Scientist: The target is a SAM domain-containing protein from Mycenaceae, possibly just one domain of it: MSSQSAARSISIAGKTIPVPVLTVEKFCTEYALGEEIQKLLEDAKFQSAGALLEVAEGDLEKAGFKLGQIAELKRALREFLAPELAK

The starting binder is a 125-residue nanobody: QVQLQESGGGLVQAGGSLRLSCAASGRTSSIKLYGWFRKAPGKEREFVAAIFNFIGIAYYADSVKGRFAFSRDNAKNTVYLQMNSLKPEDTAVYYCVADRSLYTVDDESEDVDYWGQGTQVTVSS

The predicted pose of the binder on its target:
Amino acid sequence: MSSQSAARSISIAGKTIPVPVLTVEKFCTEYALGEEIQKLLEDAKFQSAGALLEVAEGDLEKAGFKLGQIAELKRALREFLAPELAK
Amino acid sequence: QVQLQESGGGLVQAGGSLRLSCAASGRTSSIKLYGWFRKAPGKEREFVAAIFNFIGIAYYADSVKGRFAFSRDNAKNTVYLQMNSLKPEDTAVYYCVADRSLYTVDDESEDVDYWGQGTQVTVSS
């Protein structure tokens, strides 16, 4: 299957917000998500943190994520994206 | 299909506040981003704010940062734009928008999936 490297910018009305390229492994390490969340992300075939911005919460539930894990993912994604939104 | 219905517009004095609502109906589970655009007479449509549906964080145009707050009520499929410290320059028709994708809606700006009908906001001096 194709690479996920194309998911590097979010376009909002012609404003481009860069999304840093970060592997699932590094994302989980840098944002203290732990091995269990990392395995769930890898089993669901996510290759980068940016790909998680496109998910629906219900799809994560169907993929086996529990309530607390989804909350931790949301926290980490907010921390990951916040510096780019502040620029 | 998704339908968006705005409400909460009106006439307000400069320095005042208004809260816009946008109720979404239809296949809303596919929406990744909600936003607000505005159109003033004689001007191009301009971006106001967007909210990422999954993580609930908002992004604002420079002209409204610190004055507007965008929020989402997941239980009611409704998003809100709290507009404070309003200026005459904020006078416009405000449109709620929704998009099913965050990445490169295209390489073209303004290509969002769904638009509301608009609600008029008039700020008098």

What does the site look like?

Colleague: It combines a target loop region running from R8 to V19 with helical residues including L53, E54, K74, L77, R78, L81 and L85. Numbering is sequential along each chain, with no antibody scheme. All the structures and outcomes here are predicted, and none is measured.

Scientist: In the first round, binder L33 in CDR1 rests against target I12. How does L33→F affect recognition?

Colleague: Predicted recognition suffers. The ring still meets target I12, but binder F54 loses target V55, and binder Y59 loses its hydrogen bond to target K15. The extra bulk may disturb the fit.

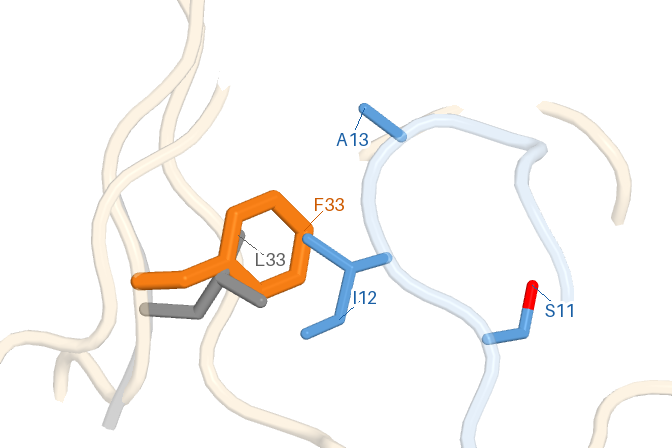
L33→F beside target S11, I12 and A13, with the old side chain gray, the new one orange and target residues blue. Throughout, dashed lines are the polar contacts of just the one model drawn; the text goes by what most predictions agree on, which may be fewer bonds.

Scientist: Binder D99 in CDR3 has no steady target contact. Before I put D99→N on the order sheet, does it hurt binding?

Colleague: No, it's predicted to help, and joins the incumbent, our best design so far. N99 makes no steady contact either. Removing a negative charge may matter, but the contacts don't explain the gain.

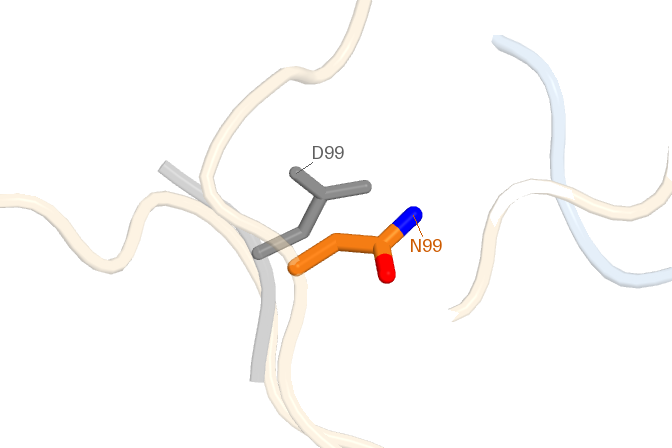
D99→N, with no target residue near enough to draw.

Scientist: Binder F52 in CDR2 lies against target I10, L81 and L85. Is F52→Y something I'd regret ordering?

Colleague: Probably; predicted binding gets much worse. Tyrosine trades target L85 for I12, and binder Y103 loses its hydrogen bond to the target G50 backbone. A hydroxyl likely sits poorly among these greasy side chains.

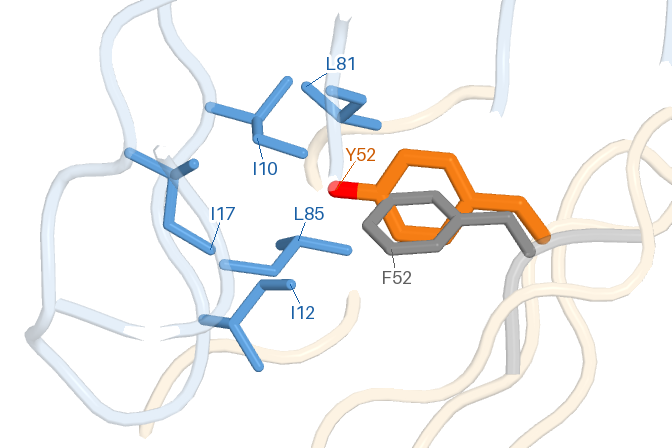
F52→Y among target I10, I12, I17, L81 and L85.

Scientist: Binder I55 in CDR2 touches target L77 and R78, with a backbone hydrogen bond to R78. Binder T104 in CDR3 touches target S11. What do I55→L and T104→V do together?

Colleague: Modelled recognition declines. L55 keeps those contacts and adds target K74, while V104 only grazes target S11. Binder F52 loses target L81, and binder F54 loses target V55 and L77. Leucine's different branching may unsettle its neighbours, though either mutation could be responsible.

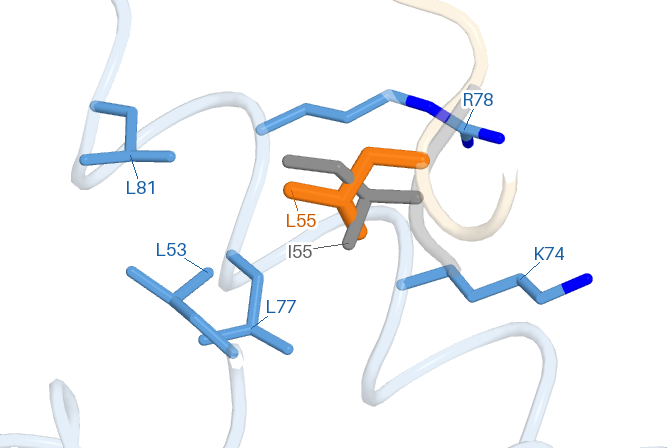
I55→L near target L53, K74, L77, R78 and L81.

Scientist: Binder F54 in CDR2 nestles among target V55, E57, L60, K74 and L77. Binder Y103 in CDR3 touches target R8, S9, I10 and E54, and hydrogen-bonds to the G50 backbone. Would F54→Y with Y103→F hurt?

Colleague: Yes, predicted binding suffers badly. Y54 reaches only target V55 and A56. F103 touches target R8, V19 and E54 but lacks the hydroxyl for the G50 bond. Binder L102 also loses its backbone hydrogen bond to target E54. Both the added and the removed hydroxyl could be costly.

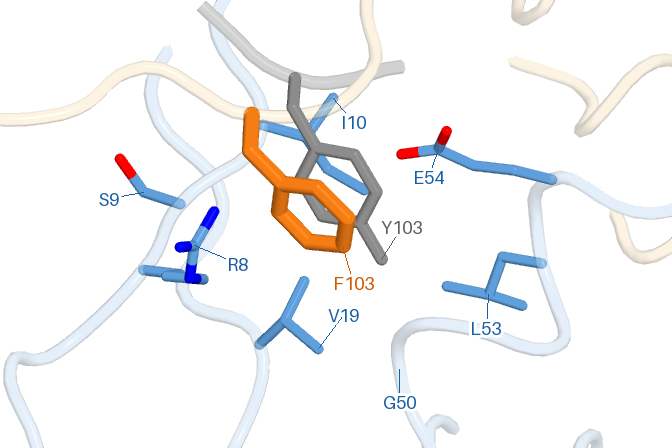
Y103→F with target R8, S9, I10, V19, G50, L53 and E54.

Scientist: Back to binder F52, against target I10, L81 and L85. Would I regret F52→I?

Colleague: No, it improves predicted binding and becomes the incumbent. I52 touches only target I10, and binder A50 loses target I12. However, binder F37 gains target I12, binder I55 gains target K74, and binder K65 hydrogen-bonds to the target K87 backbone. A smaller hydrophobic residue may let the surrounding surfaces settle together.

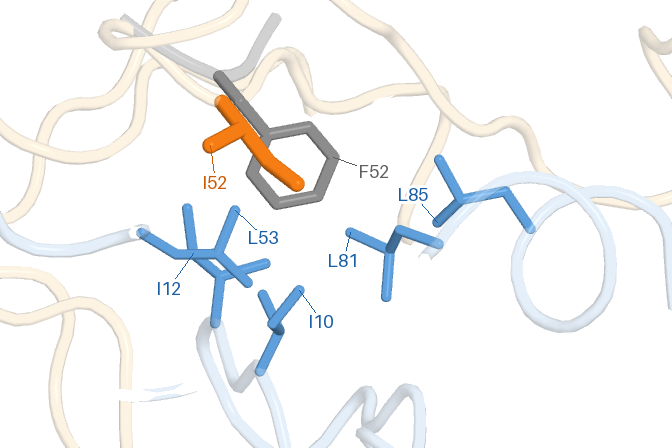
F52→I among target I10, I12, L53, L81 and L85.

Scientist: Binder I57 in CDR2 leans on target R78 and L85, while binder S109 in CDR3 has no steady contact. How do I57→S and S109→D affect recognition?

Colleague: It improves in the prediction, and both carry forward. S57 merely brushes those two residues, D109 makes no steady contact, and binder I52 now reaches target L85. Trimming position 57 may make room, but neither mutation can take the credit alone.

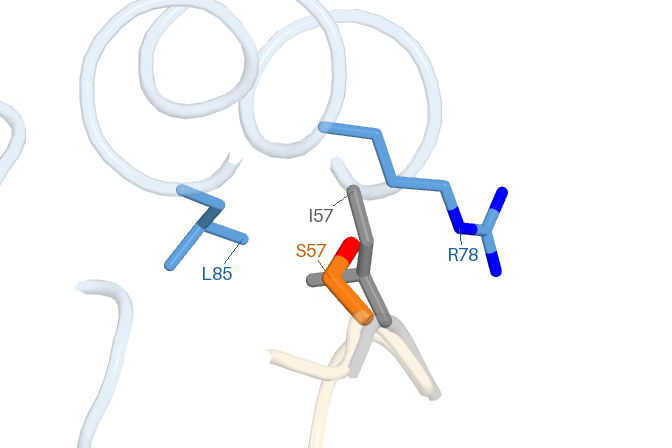
I57→S beside target R78 and L85.

Scientist: Binder I52 now touches target I10 and L85. Binder Y103 spans target R8, S9, I10, V19 and E54, with its G50 bond. Does ordering I52→F with Y103→N cost me binding?

Colleague: Yes, predicted binding suffers. The pose shifts, and although F52 regains target L81, N103 offers only a hydrogen bond to the target S11 backbone. Binder L33, F37 and I55 each lose a contact, while binder F47 gains one. Undoing a favorable mutation and removing a broad ring probably both contribute.

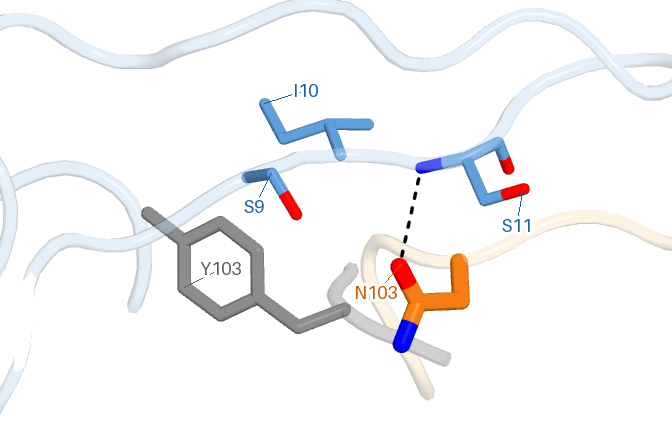
Y103→N near target S9, I10 and S11, with the old binder laid onto the new pose.

Scientist: Binder R100 in CDR3 has no lasting target contact. Would I regret R100→K?

Colleague: Not really; predicted binding is about the same, and the incumbent stays. Lysine keeps the positive charge and also stays off the target. Binder E110 picks up target G14, to no evident benefit.

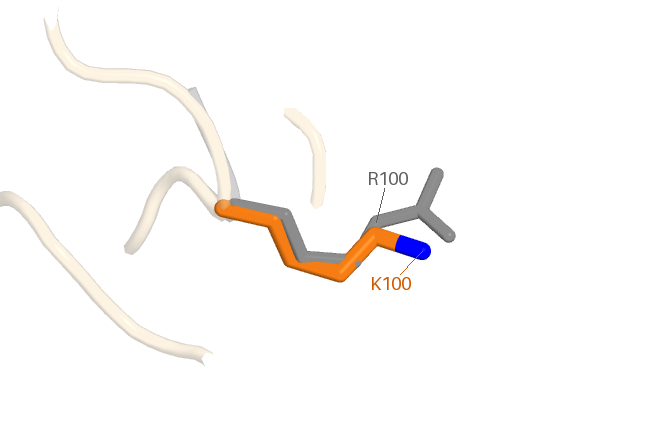
R100→K, with no target residue close enough to show.

Scientist: Binder F54 has its pocket of target V55, E57, L60, K74 and L77, and binder S57 skims target R78 and L85. What about F54→Q with S57→W?

Colleague: Predicted recognition falls sharply. Q54 touches only target L53 and V55, while W57 presses against target R78 and L85. A polar side chain likely cannot replace the ring in that pocket, and tryptophan's bulk may add to the damage.

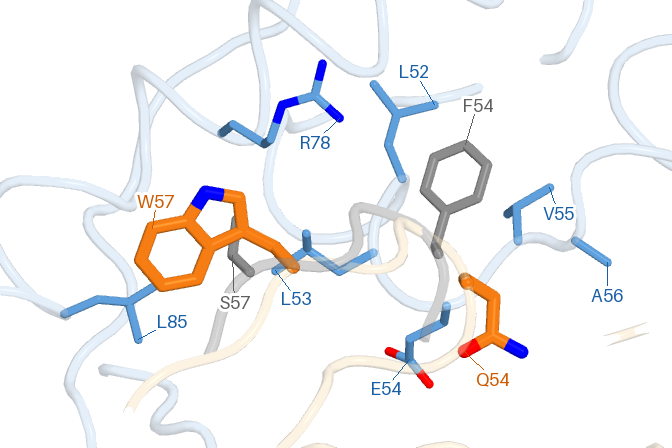
F54→Q and S57→W with target L52, L53, E54, V55, A56, R78 and L85.

Scientist: Binder E110 in CDR3 only grazes target A13. Before I order E110→D, does it hurt?

Colleague: No, it's predicted to be essentially neutral. The shorter acid has no steady contact, suggesting that the light touch contributes little.

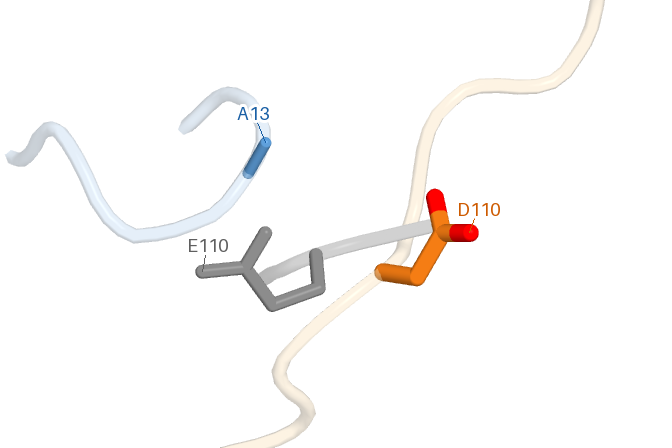
E110→D near target A13.

Scientist: The incumbent keeps E110 and that light touch, then. Would I regret E110→G?

Colleague: Not really; expected binding hardly changes, so E110 stays. Glycine makes no steady contact, and binder N99 loses a contact it has by now formed with target I12. Neither length nor charge seems important at 110.

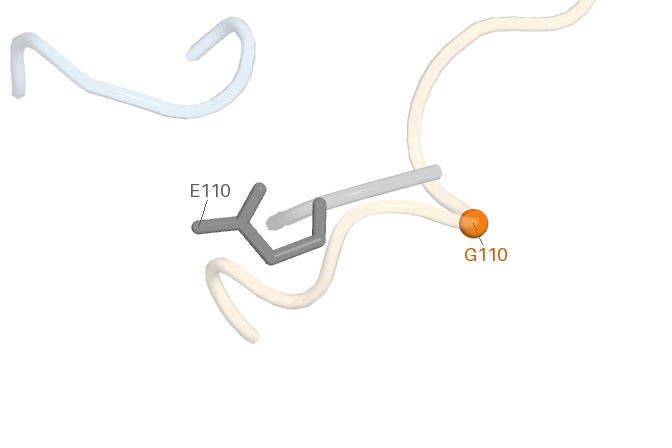
E110→G with the old binder laid onto the new pose and no target residue in range.

Scientist: In this incumbent, binder L33 touches both target I10 and I12. How does L33→F affect recognition now?

Colleague: Predicted recognition suffers again. F33 keeps only target I12, binder I52 loses target L85, and binder N99 loses target I12. Two setbacks in different backgrounds suggest the ring is too bulky here.

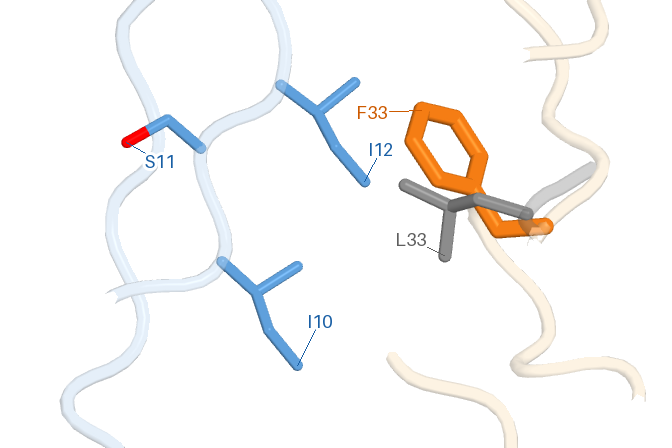
L33→F beside target I10, S11 and I12.

Scientist: Binder S57 sits just within reach of target R78 and L85. Does S57→D hurt binding?

Colleague: Yes, modelled binding suffers, even though D57 contacts both and forms a salt bridge with target R78. Stripping water from a charge beside target L85 may cost more than the bridge returns.

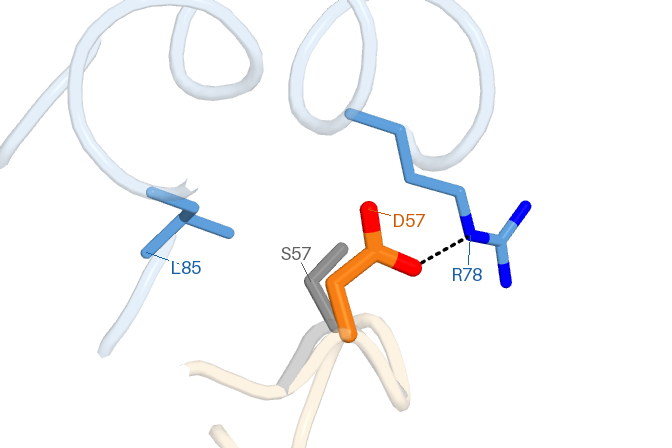
S57→D beside target R78 and L85.

Scientist: Binder Y59 in CDR2 covers target I10, K15, I17 and L85. Is Y59→G a mutation I'd regret?

Colleague: Not really; predicted binding is about level, and the incumbent keeps Y59. Glycine scarcely reaches target L85, binder I52 loses that residue, and binder V112 gains target A13. The contacts don't explain why losing so much costs so little.

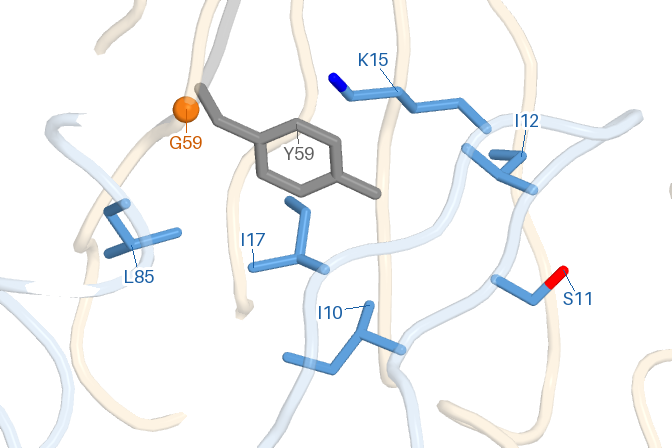
Y59→G with target I10, S11, I12, K15, I17 and L85.

Scientist: With binder F54 in its pocket around target L60 and L77, and binder S57 brushing target R78 and L85, how do F54→H and S57→E affect recognition?

Colleague: It's predicted to be far worse. No reliable pose emerges, so there are no new contacts to trust. A more polar ring at 54 and an acid at 57 both resemble earlier setbacks, but their effects can't be separated.

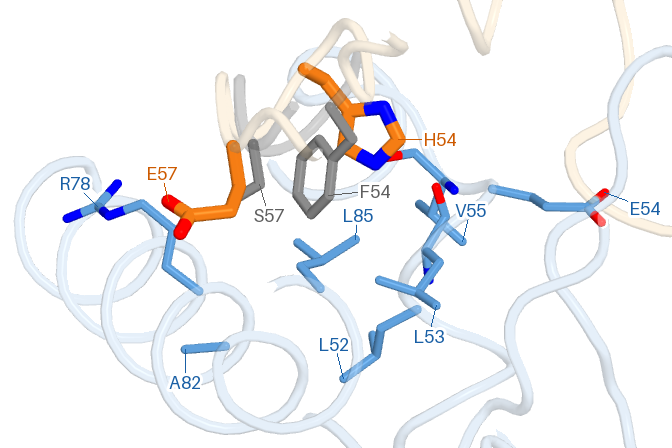
F54→H and S57→E with target L52, L53, E54, V55, R78, A82 and L85.

Scientist: Binder I55 touches target L53, L77 and R78, with its backbone bond to R78. Binder Y103 still spans target R8, S9, I10, V19 and E54 and bonds to G50. Would I55→L with Y103→R hurt?

Colleague: Yes, predicted binding suffers. L55 keeps its contacts and adds target K74, but R103 only skims target S9 and S11, and binder F54 loses target V55. Losing tyrosine's packing and hydrogen bond is a plausible cause, though leucine may share the blame.

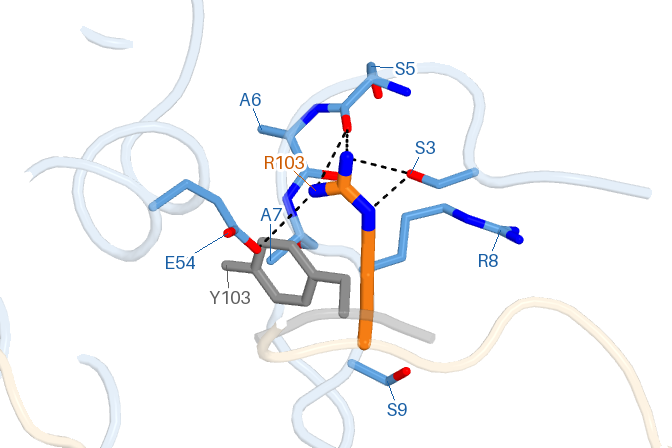
Y103→R near target S3, S5, A6, A7, R8, S9 and E54.

Scientist: Which design comes out best overall?

Colleague: The one carrying D99→N, F52→I, I57→S and S109→D. It's predicted to bind far better than the start, with a confidently modelled interface.

Its sequence is: QVQLQESGGGLVQAGGSLRLSCAASGRTSSIKLYGWFRKAPGKEREFVAAIINFIGSAYYADSVKGRFAFSRDNAKNTVYLQMNSLKPEDTAVYYCVANRSLYTVDDEDEDVDYWGQGTQVTVSS

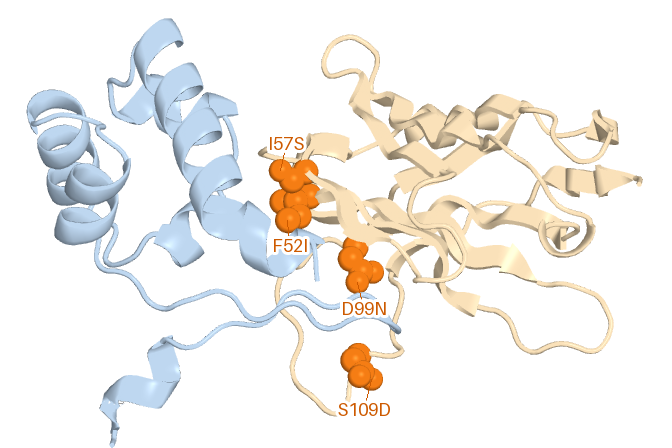
The final complex, with the target pale blue, the binder pale orange and side chains that differ from the start as orange spheres.

Scientist: So what does this target want from a binder?

Colleague: The predictions favor two aromatic anchors: binder F54 in the pocket around target V55, L60 and L77, and binder Y103 along the target loop, hydrogen-bonded to the G50 backbone. Every replacement of either fares worse, though always alongside another mutation. Binder I55 and L102 add hydrophobic packing and backbone hydrogen bonds to target R78 and E54, respectively.

Around target I10 and I12, the predictions favor aliphatic side chains, leucine at binder 33 and isoleucine at 52, with framework F37 and F47 also covering target I12. They prefer asparagine to aspartate at binder 99, and small, uncharged serine at 57, which arrives together with D109. Binder positions 59, 100 and 110 tolerate the substitutions tried. They suggest avoiding rings at 33 and 52, polar groups at 54, and an acid at 57, even one that makes a salt bridge.